The target is a Dps family ferritin from Psychrobacter: MTTNQIGLEKKDMSAVIDKLNNLLSSYHVFYINVRGYHWNVKGEHFFSLHQKFEELYTSLQLQIDEIAERVLTLGGTPLHAYSDFAQHSSIKEHKNVFNGKECVKGLVSGLQELIEEQRQVSAVAEEAEDQGTADLVDEYVQQQEKLVWMYNAFLG

The starting design is a 65-residue minibinder: SIESLPPAGQRPAKKRLRPLLAPLDQAYRERFIAVMATGEPDAGDRVFAMYDDLLREEREIAARQ

Predicted complex (target, then binder):
């Protein structure tokens, strides 16, 4: 048995790396959707929504970096091209959204898609005995579940 | 098994904090539901403010560990 620099079986990491790169792609598409919501939202609740969208995409930026660094730690190369992000993302671009409630609905849908994708990453990581990746994405799931029930409460 | 060490600025291990945070999360969830049930025009803004309070309290709990 050969292991990498962090003691994991070297040949078993490709499935985890592929899942993390797909997740990285979904994070980038969601990130730009939320930036779009922040820039474009109009009307009722503007100031609170504007601030909340900024807080969200700021946290996504940090998580993007952590995901990319995990890919590197496992011996992969993080995807780094817009065309690859668009191709591999499970989240779709959400364009020309101006109404606050429609922004929040799109945001909740995107969070739910990330939660589902991250549960799949966690399962693949656990199968590969990569507890570090599983713990990373499970933490994101817990944070994002709280965001979903907060934003769902906002929607009523 | 050996887990990778977090880089500088990483969050503390949240798995061990879960039992400390769960009652707080539940109490705030109940408050969110109650506030939205009022039907007040500012209920959504109040939910956002309470979420900020929840995050602040979570950080205080984590800092005491």
């Amino acid at each position: 048995m050969t292991t990498n620099q962090i003691g994991l079986e070297k040949k078993d990491m490709s499935a985890v790396i592929d899942k993390l790169n797909n997740l990285l792609s979904s994070y980038h598409v969601f990130y730009i959707n939320v930036r779009g919501y922040h820039w474009n939202v109009k009307g009722e609740h503007f100031f609170s929504l504007h601030q909340k969208f900024e807080e969200l995409y700021t946290s996504l930026q940090l998580q993007i970096d952590e995901i990319a660094e995990r890919v590197l730690t496992l011996g992969g190369t993080p995807l780094h091209a817009y065309s690859d992000f668009a191709q591999h993302s499970s989240i779709k671009e959400h364009k020309n959204v101006f109404n606050g409630k429609e922004c929040v609905k799109g945001l909740v849908s995107g969070l739910q898609e990330l939660i589902e994708e991250q549960r799949q990453v966690s399962a693949v990581a656990e199968e590969a005995e990569d507890q570090g990746t599983a713990d990373l994405v499970d933490e994101y799931v817990q944070q994002q579940e709280k965001l979903v029930w907060m934003y769902n409460a906002f929607l009523g | 098994s050996i887990e990778s060490l977090p880089p500088a600025g990483q969050r503390p291990a949240k798995k061990r904090l879960r039992p400390l945070l769960a009652p707080l999360d539940q109490a705030y969830r109940e408050r969110f539901i109650a506030v939205m049930a009022t039907g007040e025009p500012d209920a959504g803004d109040r939910v956002f403010a309470m979420y900020d309070d929840l995050l602040r309290e979570e950080r205080e709990i984590a800092a005491r560990q």

The site is mostly helical. Target W149, M150, Y151 and F154 form a hydrophobic patch, bordered by K52 and K146. Binder helix 1 approaches it with R29, F32 and M36, and helix 2 with F48 and Y51. All structures and effects on binding described here are computed, not measured. Each trial modifies the reference, meaning the best design so far, and is compared with it. Substitutions always belong to the binder.

Is the F48→L + Y51→F variant predicted to improve on the starting design?

Prediction: Yes, an improvement, and it becomes the reference. Leucine keeps the old ring's contacts with target S48, L49, K52, Y151 and F154, gives up M150, and adds a backbone hydrogen bond to K52. Without its hydroxyl, ring 51 trades target L147 for K52 and Y151 while retaining M150. The binder shifts, bringing its F32 against target A153 and its L54 against target W149 and M150, while its K15 loses a salt bridge and its D25 some packing. The pair may fit the patch more snugly, but this trial cannot divide the credit.

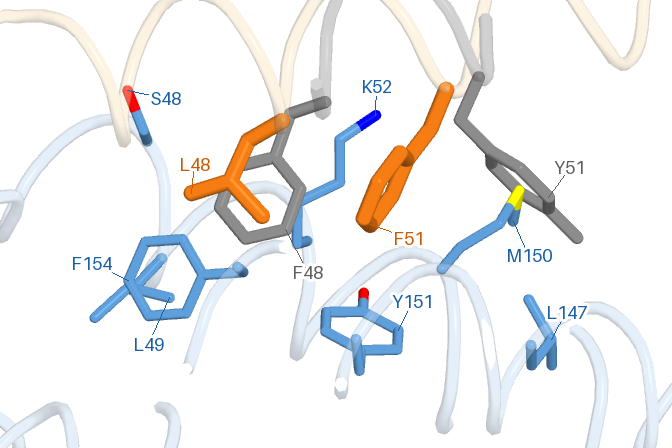
F48→L + Y51→F, with old side chains gray, new ones orange, and target residues including K52, M150 and Y151 blue. In every panel, a dashed line is a polar contact in that particular model; some don't hold up in repeat predictions, and the text doesn't count them.

Would M36→V + G44→A be expected to make binding worse or better?

Prediction: Much worse. Binder M36 rests against target F154, and binder G44 grazes target H45 and F154; the variant cannot be placed reliably. Valine may be too short, or alanine's methyl may crowd a close approach.

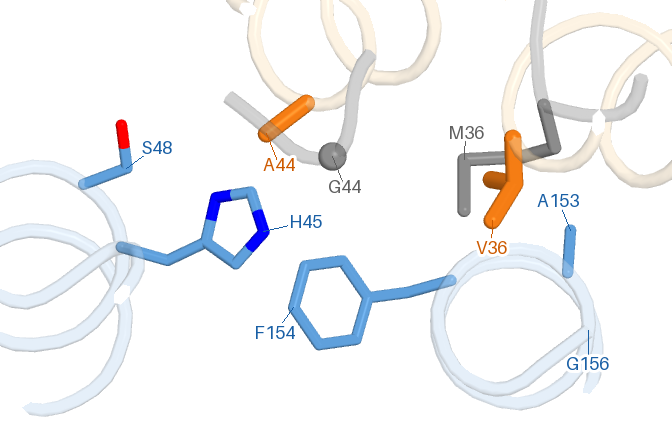
M36→V + G44→A beside target H45, A153 and F154.

Which word fits the modelled binding of R29→W + F51→Y: stronger or weaker?

Prediction: Weaker, by a wide margin. In the reference, binder R29 lies against target W149, and binder F51 against target K52, M150 and Y151. No dependable arrangement emerges for the variant, so either the bulky indole or the restored hydroxyl could be responsible.

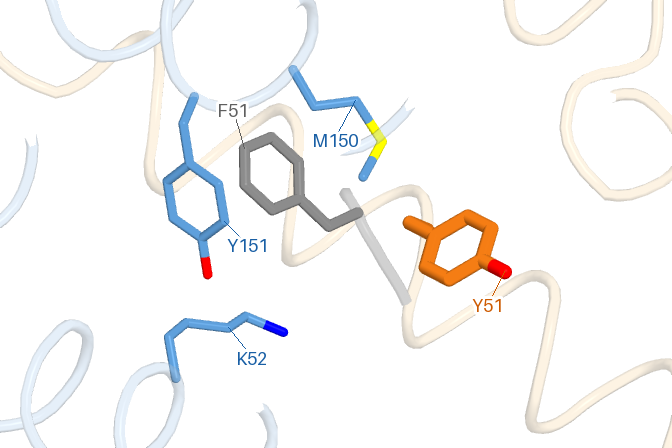
F51→Y laid onto the reference pose, with target K52, M150 and Y151.

What happens to predicted binding when the binder carries K15→L + L48→I?

Prediction: It probably deteriorates. Position 15 has no stable contact either way. Isoleucine 48 keeps most of leucine's neighbours but loses target Y151 and the backbone hydrogen bond to target K52, suggesting that branching near the backbone suits this spot less well.

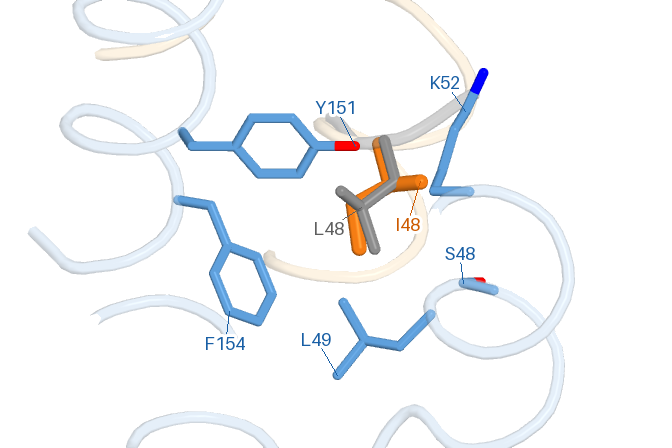
L48→I among target S48, L49, K52, Y151 and F154.

What is the computed verdict on L55→Y: a help, a hindrance, or neither?

Prediction: A help, and it is carried forward. Leucine only brushes target K146, whereas tyrosine packs against target M150. The larger ring plausibly covers more of the hydrophobic patch, outweighing the lost packing between binder E58 and target K146.

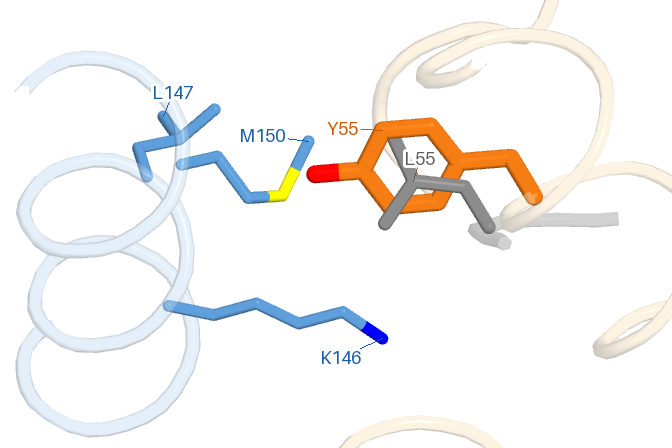
L55→Y beside target K146, L147 and M150.

Is R29→A + L48→M predicted to improve on the reference?

Prediction: No, a large step backward, with no trustworthy bound structure. Alanine removes most of the side chain that meets target W149, and flexible methionine may fit less well than leucine between target L49, K52 and F154. Their effects cannot be separated.

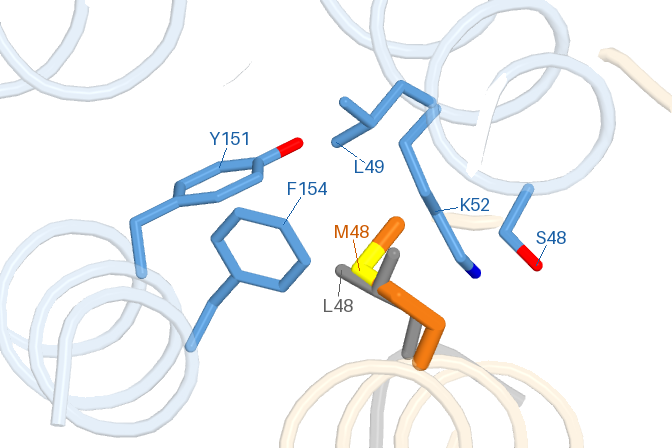
L48→M among target L49, K52, Y151 and F154.

Would A8→G be expected to make this binder worse or better?

Prediction: Neither better nor worse, so the reference stands. Alanine skims target E66 and glycine skims target Q143, so little seems to depend on this methyl group.

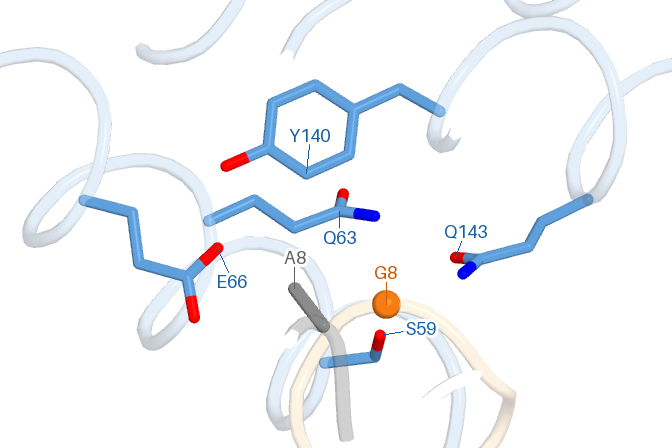
A8→G with target Q63, E66 and Q143.

Is modelled binding stronger or weaker with P6→E?

Prediction: Neither; about equal, and proline stays. This binder loop residue hardly reaches target Q143, and glutamate finds no lasting partner for its charge.

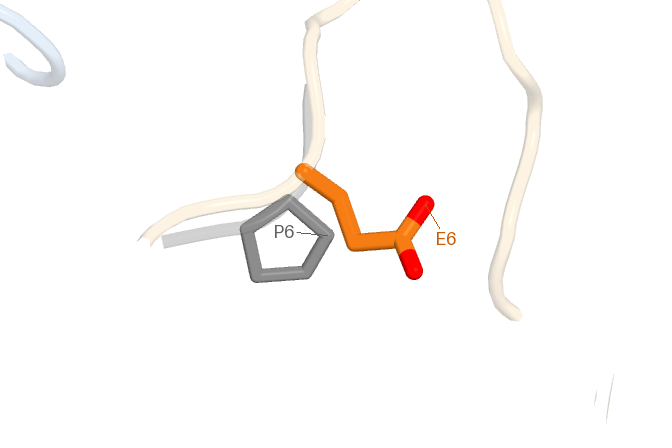
P6→E, with no target residue close enough to draw.

How does predicted binding respond to F51→V + E58→A?

Prediction: It probably deteriorates sharply, and the binder's placement becomes uncertain. The substitutions remove both the ring that meets target K52, M150 and Y151 and the carboxylate that pairs with target K146. Either loss could matter.

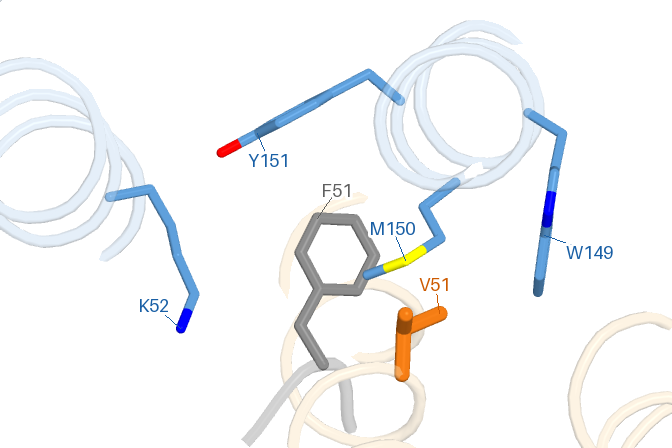
F51→V laid onto the reference pose, with target K52, M150 and Y151.

Is A8→L + F32→M computed to be a help, a hindrance, or neither?

Prediction: Neither, really, and the pair is not kept. Leucine 8 has no regular target partner. Methionine 32 covers target W149, M150 and A153 just as phenylalanine does, so an aromatic ring seems optional here. Binder V47 gains contact with target F154, while binder L48 loses its backbone hydrogen bond.

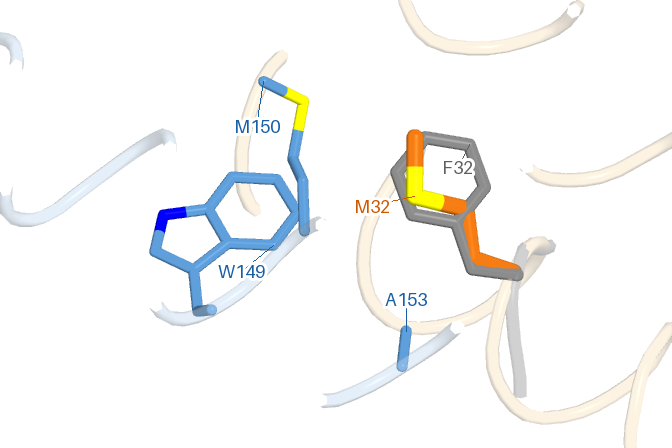
F32→M beside target W149, M150 and A153.

Is D25→Q + Y55→D predicted to be an improvement on the reference?

Prediction: No, roughly equal, so the reference is unchanged. Position 25 exchanges its salt bridge to target K146 for packing on that lysine and keeps target W149. Position 55 leaves target M150 and forms its own salt bridge to the same lysine. Gains and losses may cancel.

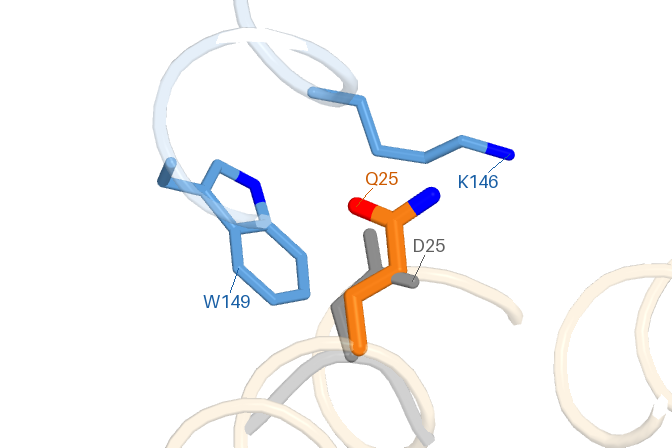
D25→Q beside target K146 and W149.

Would L5→F + L48→I make the modelled binding worse or better?

Prediction: Far worse. Binder loop position 5 is marginal before and after, with phenylalanine just reaching target S59. Isoleucine again loses target Y151 and the hydrogen bond to target K52. The contacts do not explain why this drop exceeds that of K15→L + L48→I.

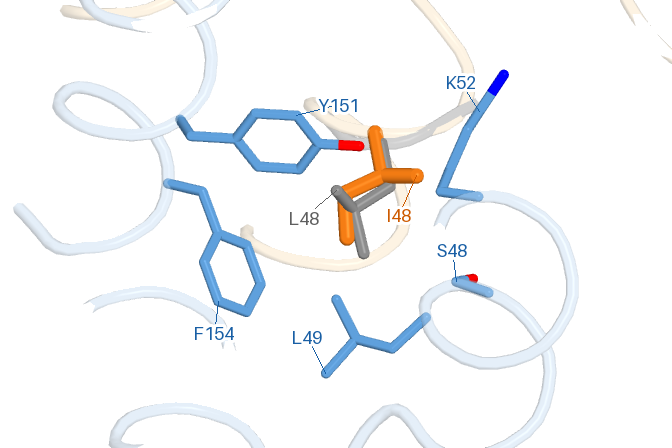
L48→I with target S48, L49, K52, Y151 and F154.

Which describes the expected binding of P19→A + D25→Q: stronger or weaker?

Prediction: Stronger, and both substitutions join the reference. Glutamine again gives up the salt bridge and packs on target K146 and W149, now with binder Y55 present, and binder E58 regains packing on that lysine. Position 19 makes no consistent contact, but replacing proline may steady helix 1. Neither substitution is tested alone.

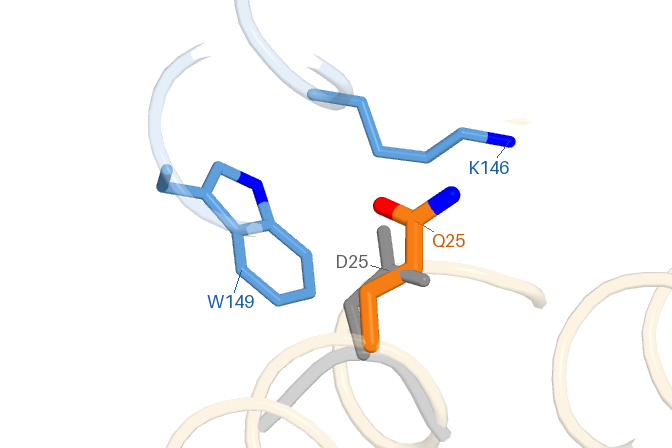
D25→Q with target K146 and W149.

What happens to computed binding with F51→Y + E58→K?

Prediction: It probably deteriorates greatly, and no convincing complex forms in the model. Lysine puts a positive charge where glutamate pairs with target K146, which could cause repulsion, while tyrosine adds a polar group to a packed ring.

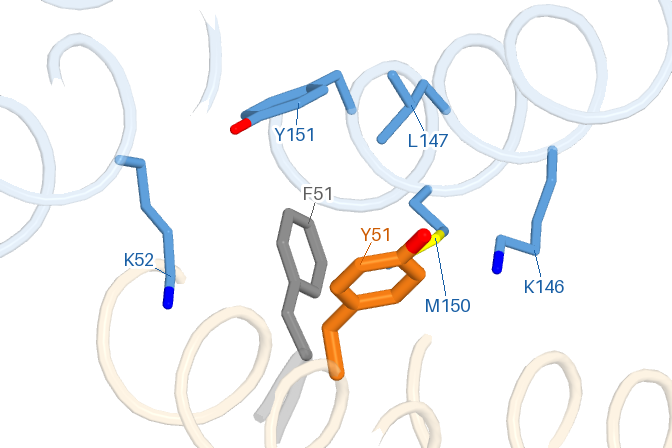
F51→Y laid onto the reference pose, with target K52, K146, M150 and Y151.

What is the verdict on F51→Y + Y55→M for predicted binding: help, hindrance, or neither?

Prediction: A hindrance. Ring 51 keeps target M150 but moves from K52 and Y151 to K146 and L147. Position 55 swaps target M150 for K146. Binder L54 also loses target M150, and new contacts from binder R11, V47 and L48 apparently fail to compensate.

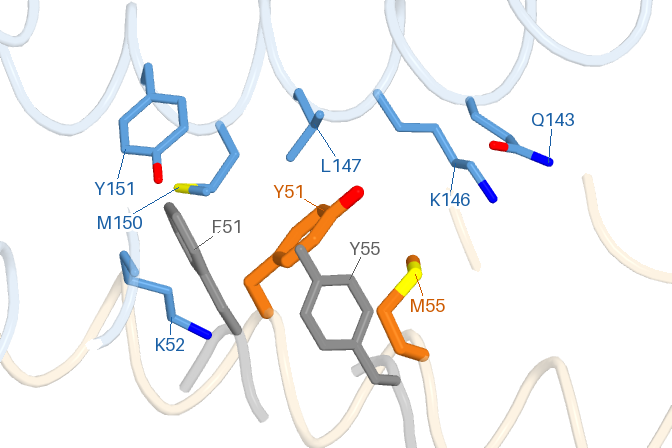
F51→Y + Y55→M among target K52, K146, L147, M150 and Y151.

Is F51→Y alone predicted to improve on the reference?

Prediction: No, a large step backward, caused by one added hydroxyl. The ring leaves target K52 and Y151 and sits on L147 and M150, as in the starting design. Binder Q25 also loses target K146 and W149. A reasonable inference is that phenylalanine's niche cannot accommodate the hydroxyl, forcing the interface to rearrange.

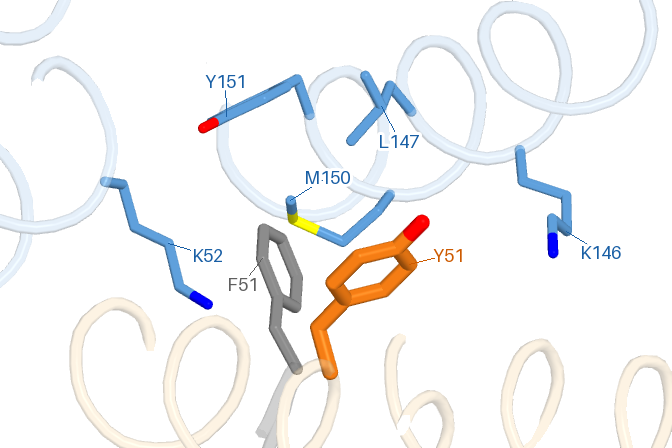
F51→Y among target K52, L147, M150 and Y151.

Would L48→E + Y55→R be expected to leave binding worse or better?

Prediction: Much worse, with no reliable docking position. Both substitutions put charges where uncharged side chains pack, at target L49 and F154 for position 48 and at target M150 for position 55. The cost of stripping water from those charges is a likely explanation.

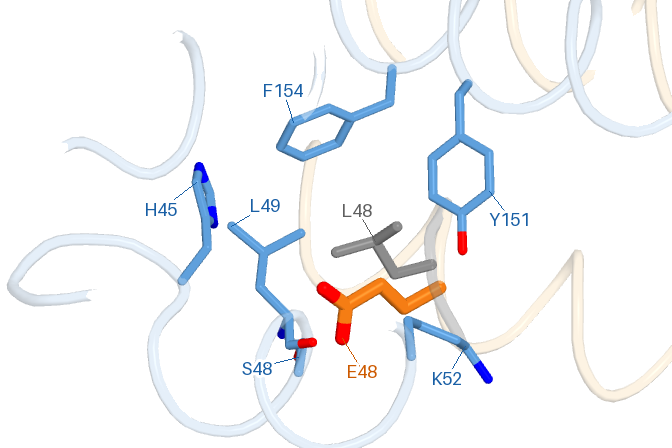
L48→E laid onto the reference pose, with target L49, K52 and F154.

Is the computed binding of R11→V + F51→Y stronger or weaker?

Prediction: Far weaker. Valine loses arginine's hydrogen bond to target Q131 and its salt bridge to target D135. The binder sits differently, with tyrosine on target K146 and W149 instead of K52, M150 and Y151. Because F51→Y alone is so costly, the share due to R11→V is unclear.

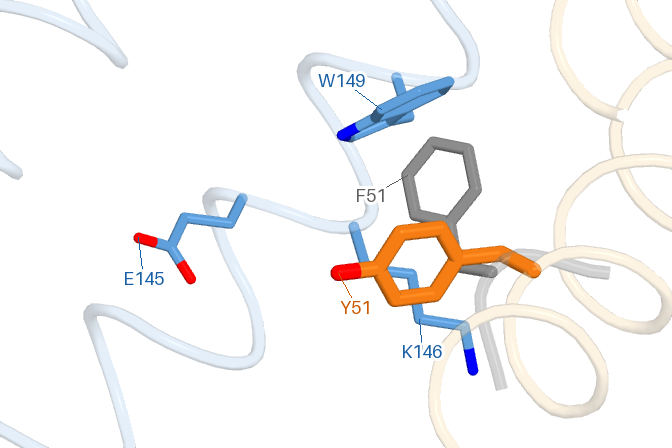
F51→Y with the old binder laid onto the new pose, beside target E145, K146 and W149.

What happens to predicted binding when the binder carries L54→P?

Prediction: It probably deteriorates severely. Leucine packs on target M150, while the proline variant has no well-defined bound position. Proline lacks the backbone hydrogen that a helix needs, so it may distort helix 2 as well as remove a contact.

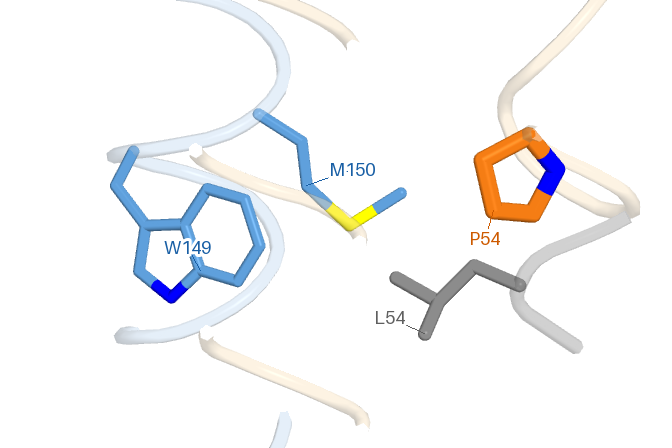
L54→P laid onto the reference pose, with target W149 and M150.

The best design carries F48→L + Y51→F + L55→Y + P19→A + D25→Q. It has a confidently modelled interface and is predicted to bind far better than the starting design.

Its sequence is: SIESLPPAGQRPAKKRLRALLAPLQQAYRERFIAVMATGEPDAGDRVLAMFDDLYREEREIAARQ

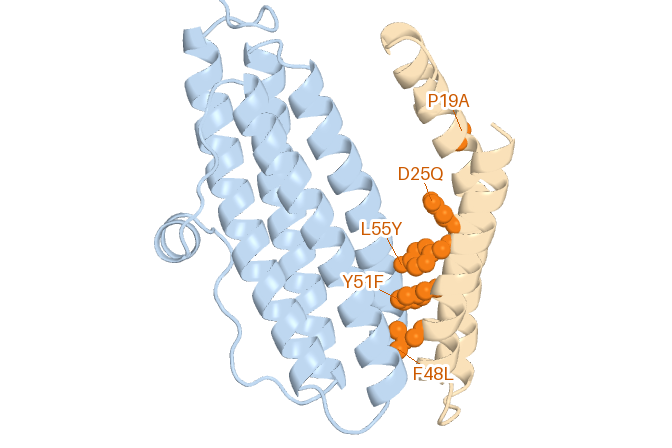
The final complex, with the target pale blue, the binder pale orange, and side chains that differ from the start as orange spheres.

The predictions favor a binder that covers the target's hydrophobic patch with closely fitting, uncharged side chains. On helix 2, that means leucine at 48 against target L49, K52 and F154, phenylalanine at 51 against target K52, M150 and Y151, and leucine at 54 and tyrosine at 55 over target M150. On helix 1, position 32 accepts phenylalanine or methionine, and alanine at 19 is favored together with glutamine at 25. The long binder side chains R29 and M36 reach target W149 and F154, although neither is tested alone.

Polar contacts surround this core in the model: binder R11 with target Q131 and D135, binder R18 with target Q142, binder D45 with target H45 and S48, and binder D52 and E58 with target K52 and K146, respectively. Binder positions 6 and 8 appear tolerant.

The clearest things to avoid are tyrosine at 51 and proline at 54. On the evidence of paired substitutions, the predictions also disfavor isoleucine, methionine or glutamate at 48, a small side chain at 51, and loss of the negative charge at 58.